The binder covers a surface of strands and adjoining loops on an EfeO-type cupredoxin-like domain-containing protein from Sulfitobacter. This surface combines a hydrophobic patch with polar side chains and accessible backbone. All structures and binding outcomes here are computed, and none has been tested by experiment.

Target: MLSSYRKSAGALALALSVCAASAMAENRNVLIVDGAYFPALSHVQPGDQVVFTNNATGSHTITGEGDAWTSDAIPVNGSYTLDITAETPTTFSGQTLEEPAFEGAISFD

Starting binder: ELHEYESNVPVYIGRIPVTVNGRTYTADVLLQDQGEIEKYENYYNIGALIRDESGRTWFLELLIEKSTLEEMVEKLIRKIEDFLAAQ

Modelled complex:
């Protein structure tokens, strides 16, 4: 009985690994896909967190405008949590050595 | 029939085929409820990762008033078609 629960838990863990990362992080969730952030614009307040989850096909590094912050490399299915402050720049971009950069933003609406 | 989605959690809706000017694409459709933001409580973000047969990709996103999934996807398809026709 316990072995079939563990196998089911393993399959469930794959389905929940993205959700579990999102549930551990607070406030706003952003997916990294091939060539874009979804949503491209996140509405935040100082004190919020933005959790980036990498659903793209390769490792991804995010850099805040002016090199204000960096995620370092986020592996496929990995995540990175950005703590938002009043001083956090409103744009960020992702880049690899071989691909064009794409941008996302936060808004303090 | 309205579908309720967990607030602030991106959801994969599905993959749809699109044909424009005899060319075939696929669109992977994503949706996120912004419901915790009062200004946007009646909207979703809806997005499409578009891929052609050679593997080239594009991404489109729009803020869309909440309605049935069928209506929202239909509007998204029209946006995808207009975008691809302008390429």
């Amino acid at each position: 009985m316990l072995s079939s629960y563990r196998k089911s838990a393993g399959a469930l863990a794959l389905a929940l690994s993205v959700c579990a990362a999102s549930a551990m992080a607070e406030n706003r969730n952003v997916l990294i896909v091939d060539g874009a952030y979804f949503p491209a614009l996140s509405h935040v307040q100082p004190g919020d967190q933005v959790v980036f989850t990498n659903n793209a096909t390769g490792s991804h590094t995010i850099t805040g405008e002016g090199d204000a912050w960096t995620s370092d490399a986020i592996p496929v299915n990995g995540s990175y949590t950005l703590d938002i402050t009043a001083e956090t720049p409103t744009t960020f971009s992702g880049q690899t050595l071989e691909e064009p950069a794409f941008e996302g933003a936060i808004s303090f609406d | 029939e309205l579908h309720e989605y967990e607030s602030n959690v991106p959801v994969y809706i599905g993959r749809i085929p699109v044909t424009v000017n005899g060319r075939t694409y696929t669109a992977d459709v994503l949706l996120q409820d912004q419901g915790e933001i009062e200004k946007y409580e009646n909207y979703y973000n809806i997005g499409a990762l578009i891929r052609d047969e050679s593997g080239r990709t594009w991404f489109l996103e729009l803020l869309i008033e909440k309605s049935t999934l069928e209506e929202m996807v239909e509007k998204l398809i029209r946006k995808i078609e207009d975008f691809l026709a302008a390429q």

Each variant is compared with the template, the best design up to that point. Replacements are always in the binder.

## Variant 1

Leu30 to Phe, Gly47 to Ala and Phe59 to Leu give a large predicted loss, with no reliable binding pose. In the template, Leu30 lies against target Leu31 and Phe38, Gly47 grazes Phe38, and Phe59 covers target Val33, Ala36 and Phe38. All three strand positions adjoin the same ring, so their combined reshaping may spoil the fit around it.

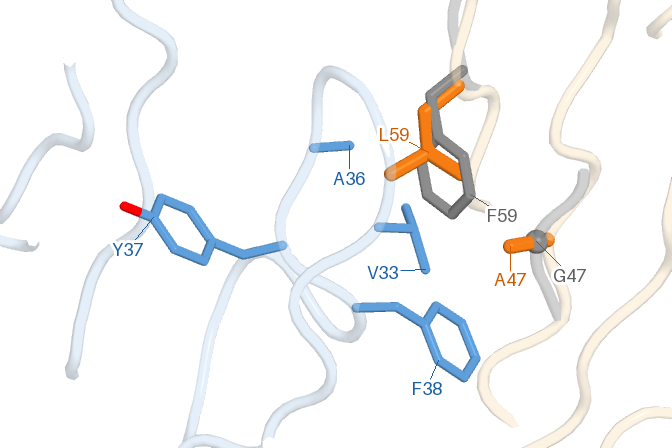
Phe59 to Leu and Gly47 to Ala, overlaid on the template pose near target Val33, Ala36 and Phe38, with old side chains gray, new ones orange and target residues blue. Dashes in these pictures mark polar contacts in a single prediction; the text follows the consensus of the predictions, so the two can differ.

## Variant 2

With Leu31 to Ala, Leu49 to Tyr and Phe59 to Leu, the design ranks far worse. No dependable pose emerges. Binder Leu31 had only brushed target Phe38, while Leu49 rested on target Asp34. The smaller side chain at 59, shared with the previous variant, is a possible cause.

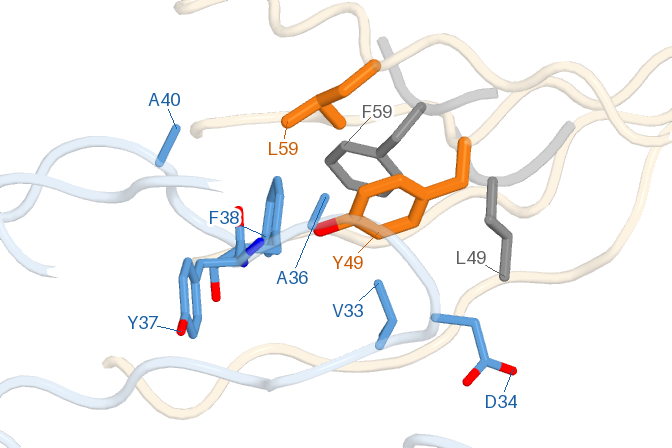
Leu49 to Tyr and Phe59 to Leu near target Val33, Asp34, Ala36 and Phe38.

## Variant 3

Ile16 to Val, Tyr43 to Lys and Thr68 to Ser strengthen the modelled interaction. None of these strand and loop positions touches the target consistently, before or after. Binder Tyr40 gains a hydrogen bond to target His43, but the contacts do not show how the replacements bring this about. All three are carried forward in the new template.

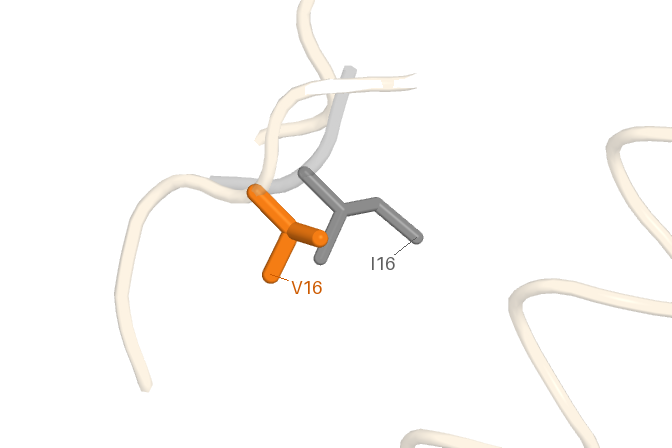
Ile16 to Val, with no target residue close enough to be drawn.

## Variant 4

Predicted affinity is far lower with Glu6 to Asp, Leu31 to Met and Glu61 to Phe, and the binder cannot be placed with confidence. Of the original residues, only Glu61 had substantial contacts: from the fourth strand, it lay against target Phe38 and Pro39 and hydrogen-bonded to the backbone of target Ala40. A phenyl ring cannot make that bond, which may account for the loss.

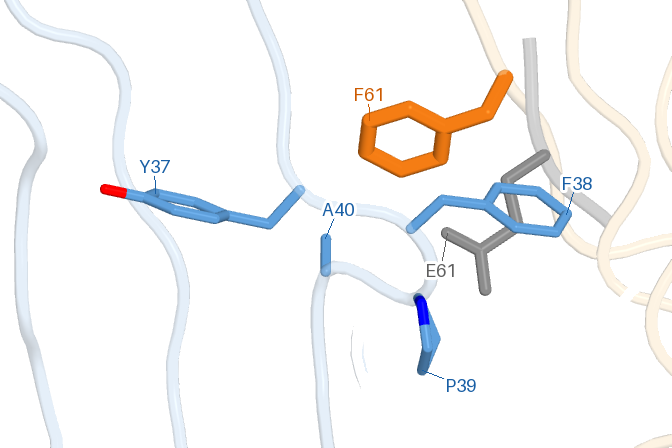
Glu61 to Phe beside target Phe38, Pro39 and Ala40.

## Variant 5

The combination of Glu6 to Val, Tyr40 to Met and Phe59 to Ile underperforms in silico. Position 6 stays off the interface. Met40, in a loop, loses tyrosine's hydrogen bond to target His43 and most of its packing there. Ile59 keeps only Ala36 of the three target residues that phenylalanine covered. Losing either ring could explain the result.

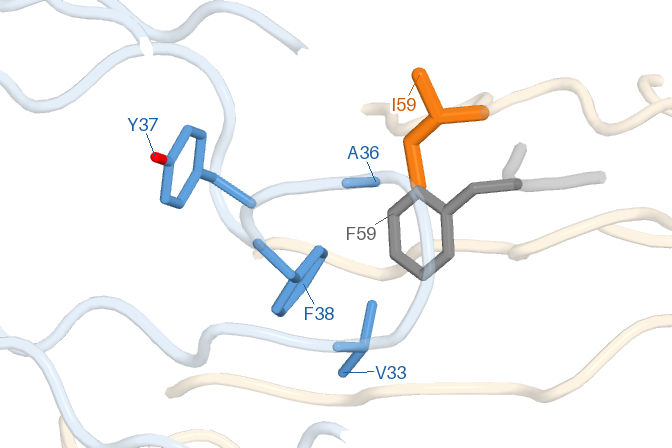
Phe59 to Ile near target Val33, Ala36 and Phe38.

## Variant 6

Glu4 to Phe, Glu36 to Gln and Ile37 to Val leave the ranking essentially unchanged, so the template stays. Position 4 makes no lasting contact. Neutral Gln36 gives up the salt bridge to target Arg28, while Val37 still rests on target His43. The pose shifts and binder Asn8 rearranges its hydrogen bonds. The salt bridge seems dispensable in this setting.

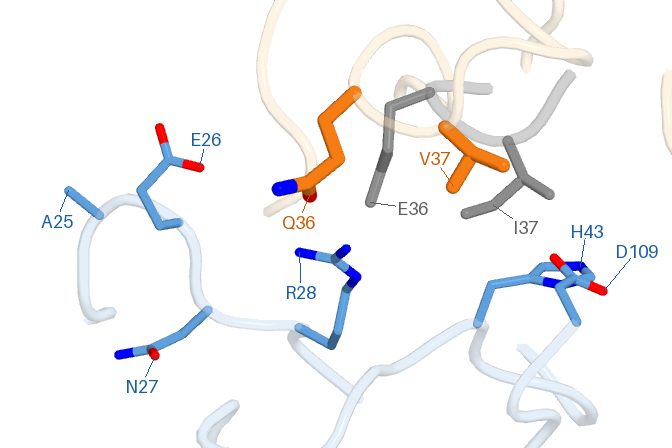
Glu36 to Gln and Ile37 to Val near target Glu26, Arg28 and His43.

## Variant 7

The modelled interaction gets weaker with Leu30 to Val, Leu31 to Arg and Phe59 to Trp. The shorter Val30 keeps target Phe38 but no longer reaches target Leu31, and binder Arg31 remains marginal. Trp59 covers the same residues as phenylalanine, though the pose moves and binder Arg51 loses its salt bridge to target Asp34. Thinner packing at 30 or the bulk of tryptophan may be responsible.

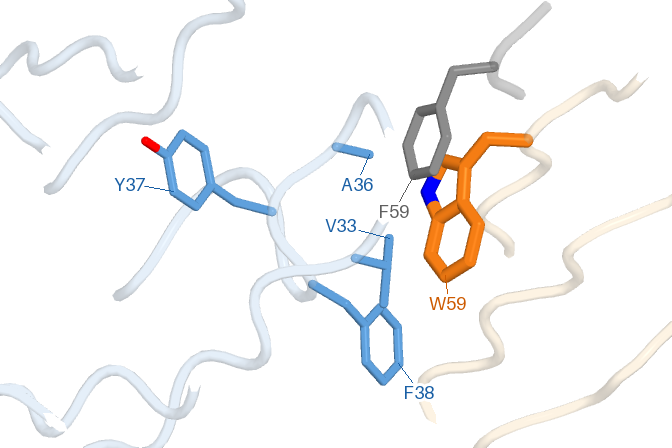
Phe59 to Trp beside target Val33, Ala36 and Phe38.

## Variant 8

Leu31 to Phe, Glu36 to Asp and Glu61 to Lys rank far below the template and yield no trustworthy pose. Position 31 was peripheral, and aspartate preserves the charge facing target Arg28. Lysine reverses the charge at 61 and cannot accept a hydrogen bond from the target backbone, making it the likeliest cause.

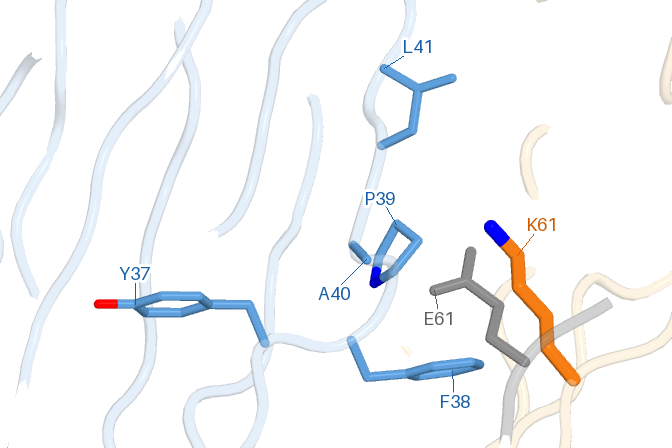
Glu61 to Lys near target Phe38, Pro39, Ala40 and Leu41.

## Variant 9

A large predicted loss follows Val9 to Ala, Glu36 to Gln and Ile37 to Ser. Ala9 settles against target Asn29, but Gln36 and Ser37 lose their respective contacts with target Arg28 and His43. Gln36 was tolerated alongside Val37 in variant 6, which suggests that this loop needs a hydrophobic residue at 37, at least when the salt bridge is absent.

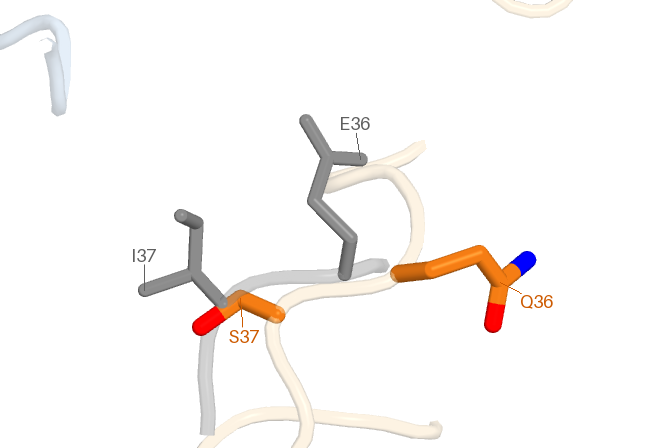
Glu36 to Gln and Ile37 to Ser, with the old binder laid onto the new pose and no target residue near enough to be drawn.

## Variant 10

With Asn8 to Ser, Gln32 to Ser and Leu49 to Trp, predicted affinity falls sharply. Ser8 hydrogen-bonds to target Asn27 and Asn29, and Trp49 lies on target Val33 and Asp34. Ser32, however, loses glutamine's bond to the target's Asn29 backbone, presumably for lack of reach. The shifted pose also breaks the binder's Tyr40 hydrogen bond and Arg51 salt bridge, and brings binder Glu36 near the like charge of target Glu26. These costs apparently outweigh the new contacts.

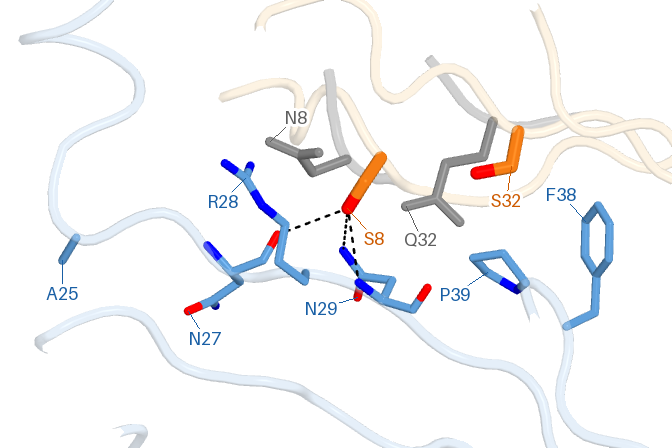
Asn8 to Ser and Gln32 to Ser near target Asn27, Arg28, Asn29 and Phe38.

## Variant 11

Glu6 to Gln, Asn8 to Gln and Phe59 to Leu rank worse. Position 6 again has no steady partner. Asn8 had packed against target Arg28 and bonded through its own backbone to target Asn29, whereas the longer Gln8 only skims Asn29. Leu59 retains just target Ala36. Binder Arg51 finds a new salt bridge with target Glu99 as the pose shifts, but this seems not to compensate.

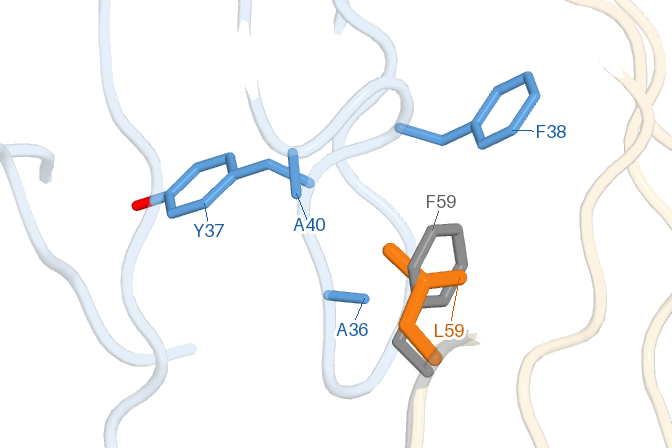
Phe59 to Leu near target Ala36, Tyr37 and Phe38, with the old binder laid onto the new pose.

## Variant 12

Predicted affinity is lower for Val9 to Tyr, Glu36 to Trp and Ile37 to Asn. Tyr9 leans on target Asn29, and Trp36 trades the salt bridge for packing against target Arg28. Polar Asn37 hardly reaches target His43, consistent with a preference for a hydrophobic side chain there.

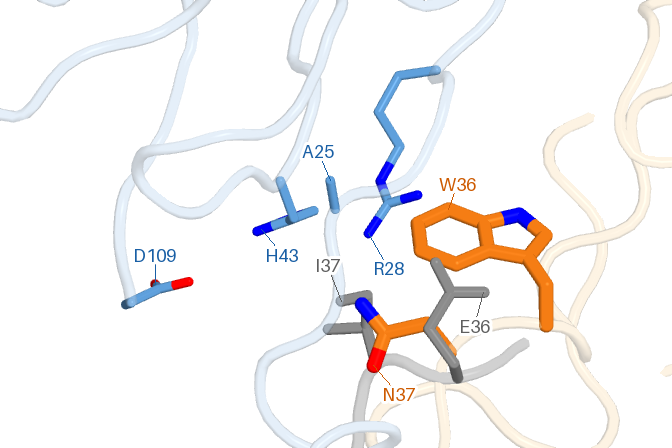
Glu36 to Trp and Ile37 to Asn near target Arg28 and His43.

## Variant 13

Leu30 to Tyr, Glu36 to Asp and Phe59 to Tyr produce a large predicted gain. Tyr30 keeps target Leu31 and Phe38 and extends to Val33. Tyr59 leaves target Val33 and Phe38, rests on Ala36 and Ala40, and hydrogen-bonds to the backbone of target Tyr37. Asp36 maintains the salt bridge to target Arg28, despite sitting near target Glu26.

In the shifted pose, binder Asn8 adds bonds to the target backbone at Asn27 and Asn29. Binder Ile37 leaves target His43, and Arg51 loses its salt bridge. The tyrosines plausibly complement each other, one covering the hydrophobic patch and the other bonding at its edge, although no replacement is tested alone. This variant becomes the template.

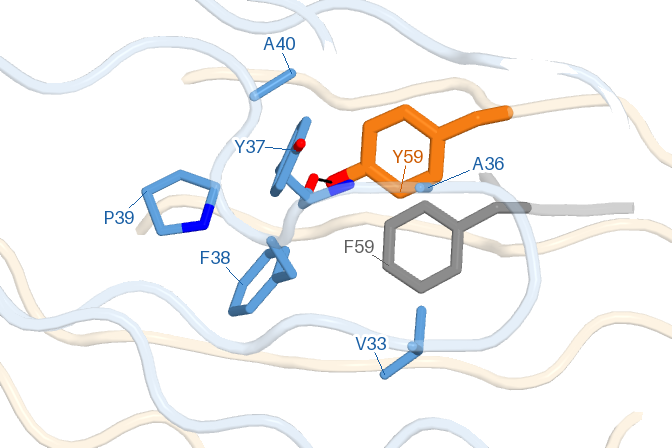
Phe59 to Tyr beside target Ala36, Tyr37, Phe38 and Ala40.

## Variant 14

Gln34 to Leu, Leu49 to Asp and Glu61 to Ala weaken the modelled interaction greatly, leaving no credible pose. Gln34 was only lightly in touch with target His43, and Leu49 sat on target Gly35. Alanine cannot reproduce the bonds from Glu61 to the target backbone at Ala40 and Leu41, and Asp49 may also be repelled by nearby target Asp34.

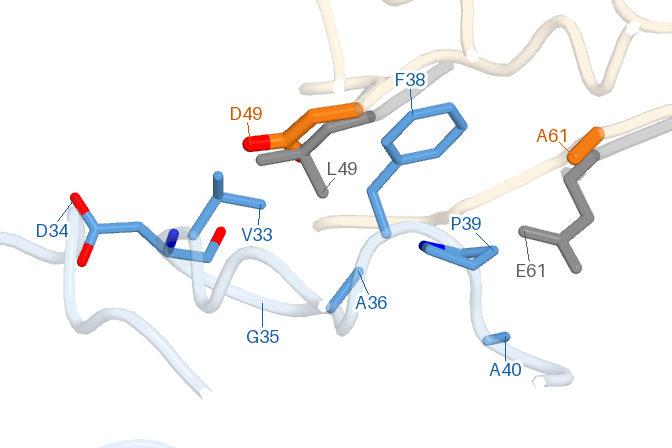
Glu61 to Ala and Leu49 to Asp, overlaid on the template pose near target Asp34, Gly35, Pro39 and Ala40.

## Variant 15

A design with Asn8 to Thr, Tyr30 to Thr and Tyr59 to Gly underperforms by a wide margin in silico. Its placement is uncertain. It removes both rings from the hydrophobic patch and alters the residue bonded to target Asn27, Arg28 and Asn29, so the individual costs cannot be separated.

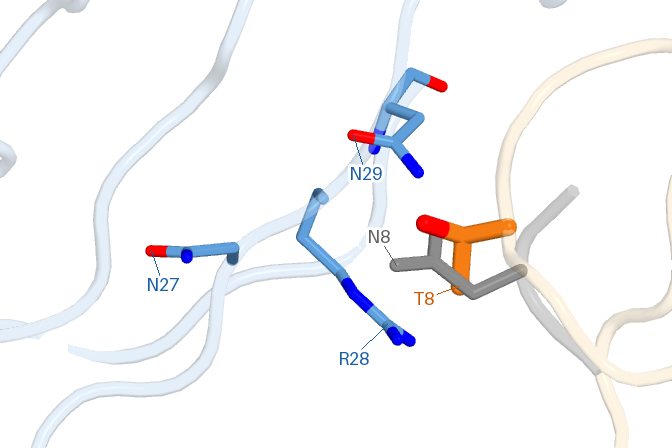
Asn8 to Thr, overlaid on the template pose beside target Asn27, Arg28 and Asn29.

## Variant 16

Pro10 to Asn, Asp36 to Asn and Glu61 to Ser rank far worse, with no well-defined pose. Pro10, in a loop, had fitted against target Asn29, Leu31 and Phe38, where asparagine is probably too polar. Asn36 lacks the charge to pair with target Arg28, and Ser61 is likely too short to reach the backbone that glutamate bonded to.

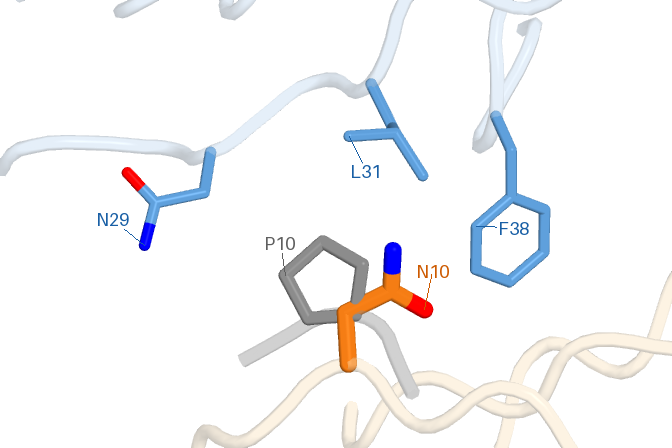
Pro10 to Asn, overlaid on the template pose beside target Asn29, Leu31 and Phe38.

## The resulting design

Variant 13 is the best overall, ranking far above the start with a confidently predicted interface. It carries Val16, Tyr30, Asp36, Lys43, Tyr59 and Ser68.

Final binder: ELHEYESNVPVYIGRVPVTVNGRTYTADVYLQDQGDIEKYENKYNIGALIRDESGRTWYLELLIEKSSLEEMVEKLIRKIEDFLAAQ

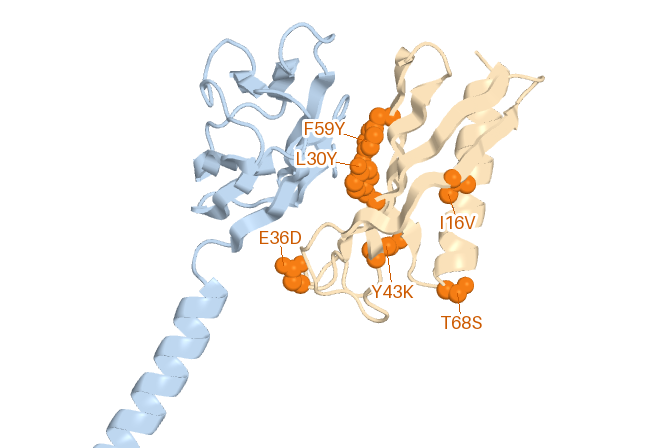
The final complex, with the target pale blue, the binder pale orange and side chains that differ from the start as orange spheres.

## What the target wants

The predictions favor broad coverage of target Leu31, Val33 and Phe38, supplied mainly by binder Pro10 and Tyr30, with Gln32 and Asn45 also against Phe38. Around this patch they favor side chains that reach the target backbone: binder Asn8 to Asn27 and Asn29, Gln32 to Asn29, Tyr59 to Tyr37, and Glu61 to Ala40 and Leu41. At the edge, the preferred binder residues are an acid at 36 and a hydrophobic side chain at 37, both facing target Arg28, and tyrosine at 40 for target His43. The salt bridge to target Asp34 appears expendable.

Because replacements always come in groups, these preferences are inferences. The predictions most consistently disfavor replacing binder Glu61, since every variant that does so loses its pose. They also argue against aliphatic residues, glycine or tryptophan at binder position 59, small side chains at 30 or 32, and polar ones at 37.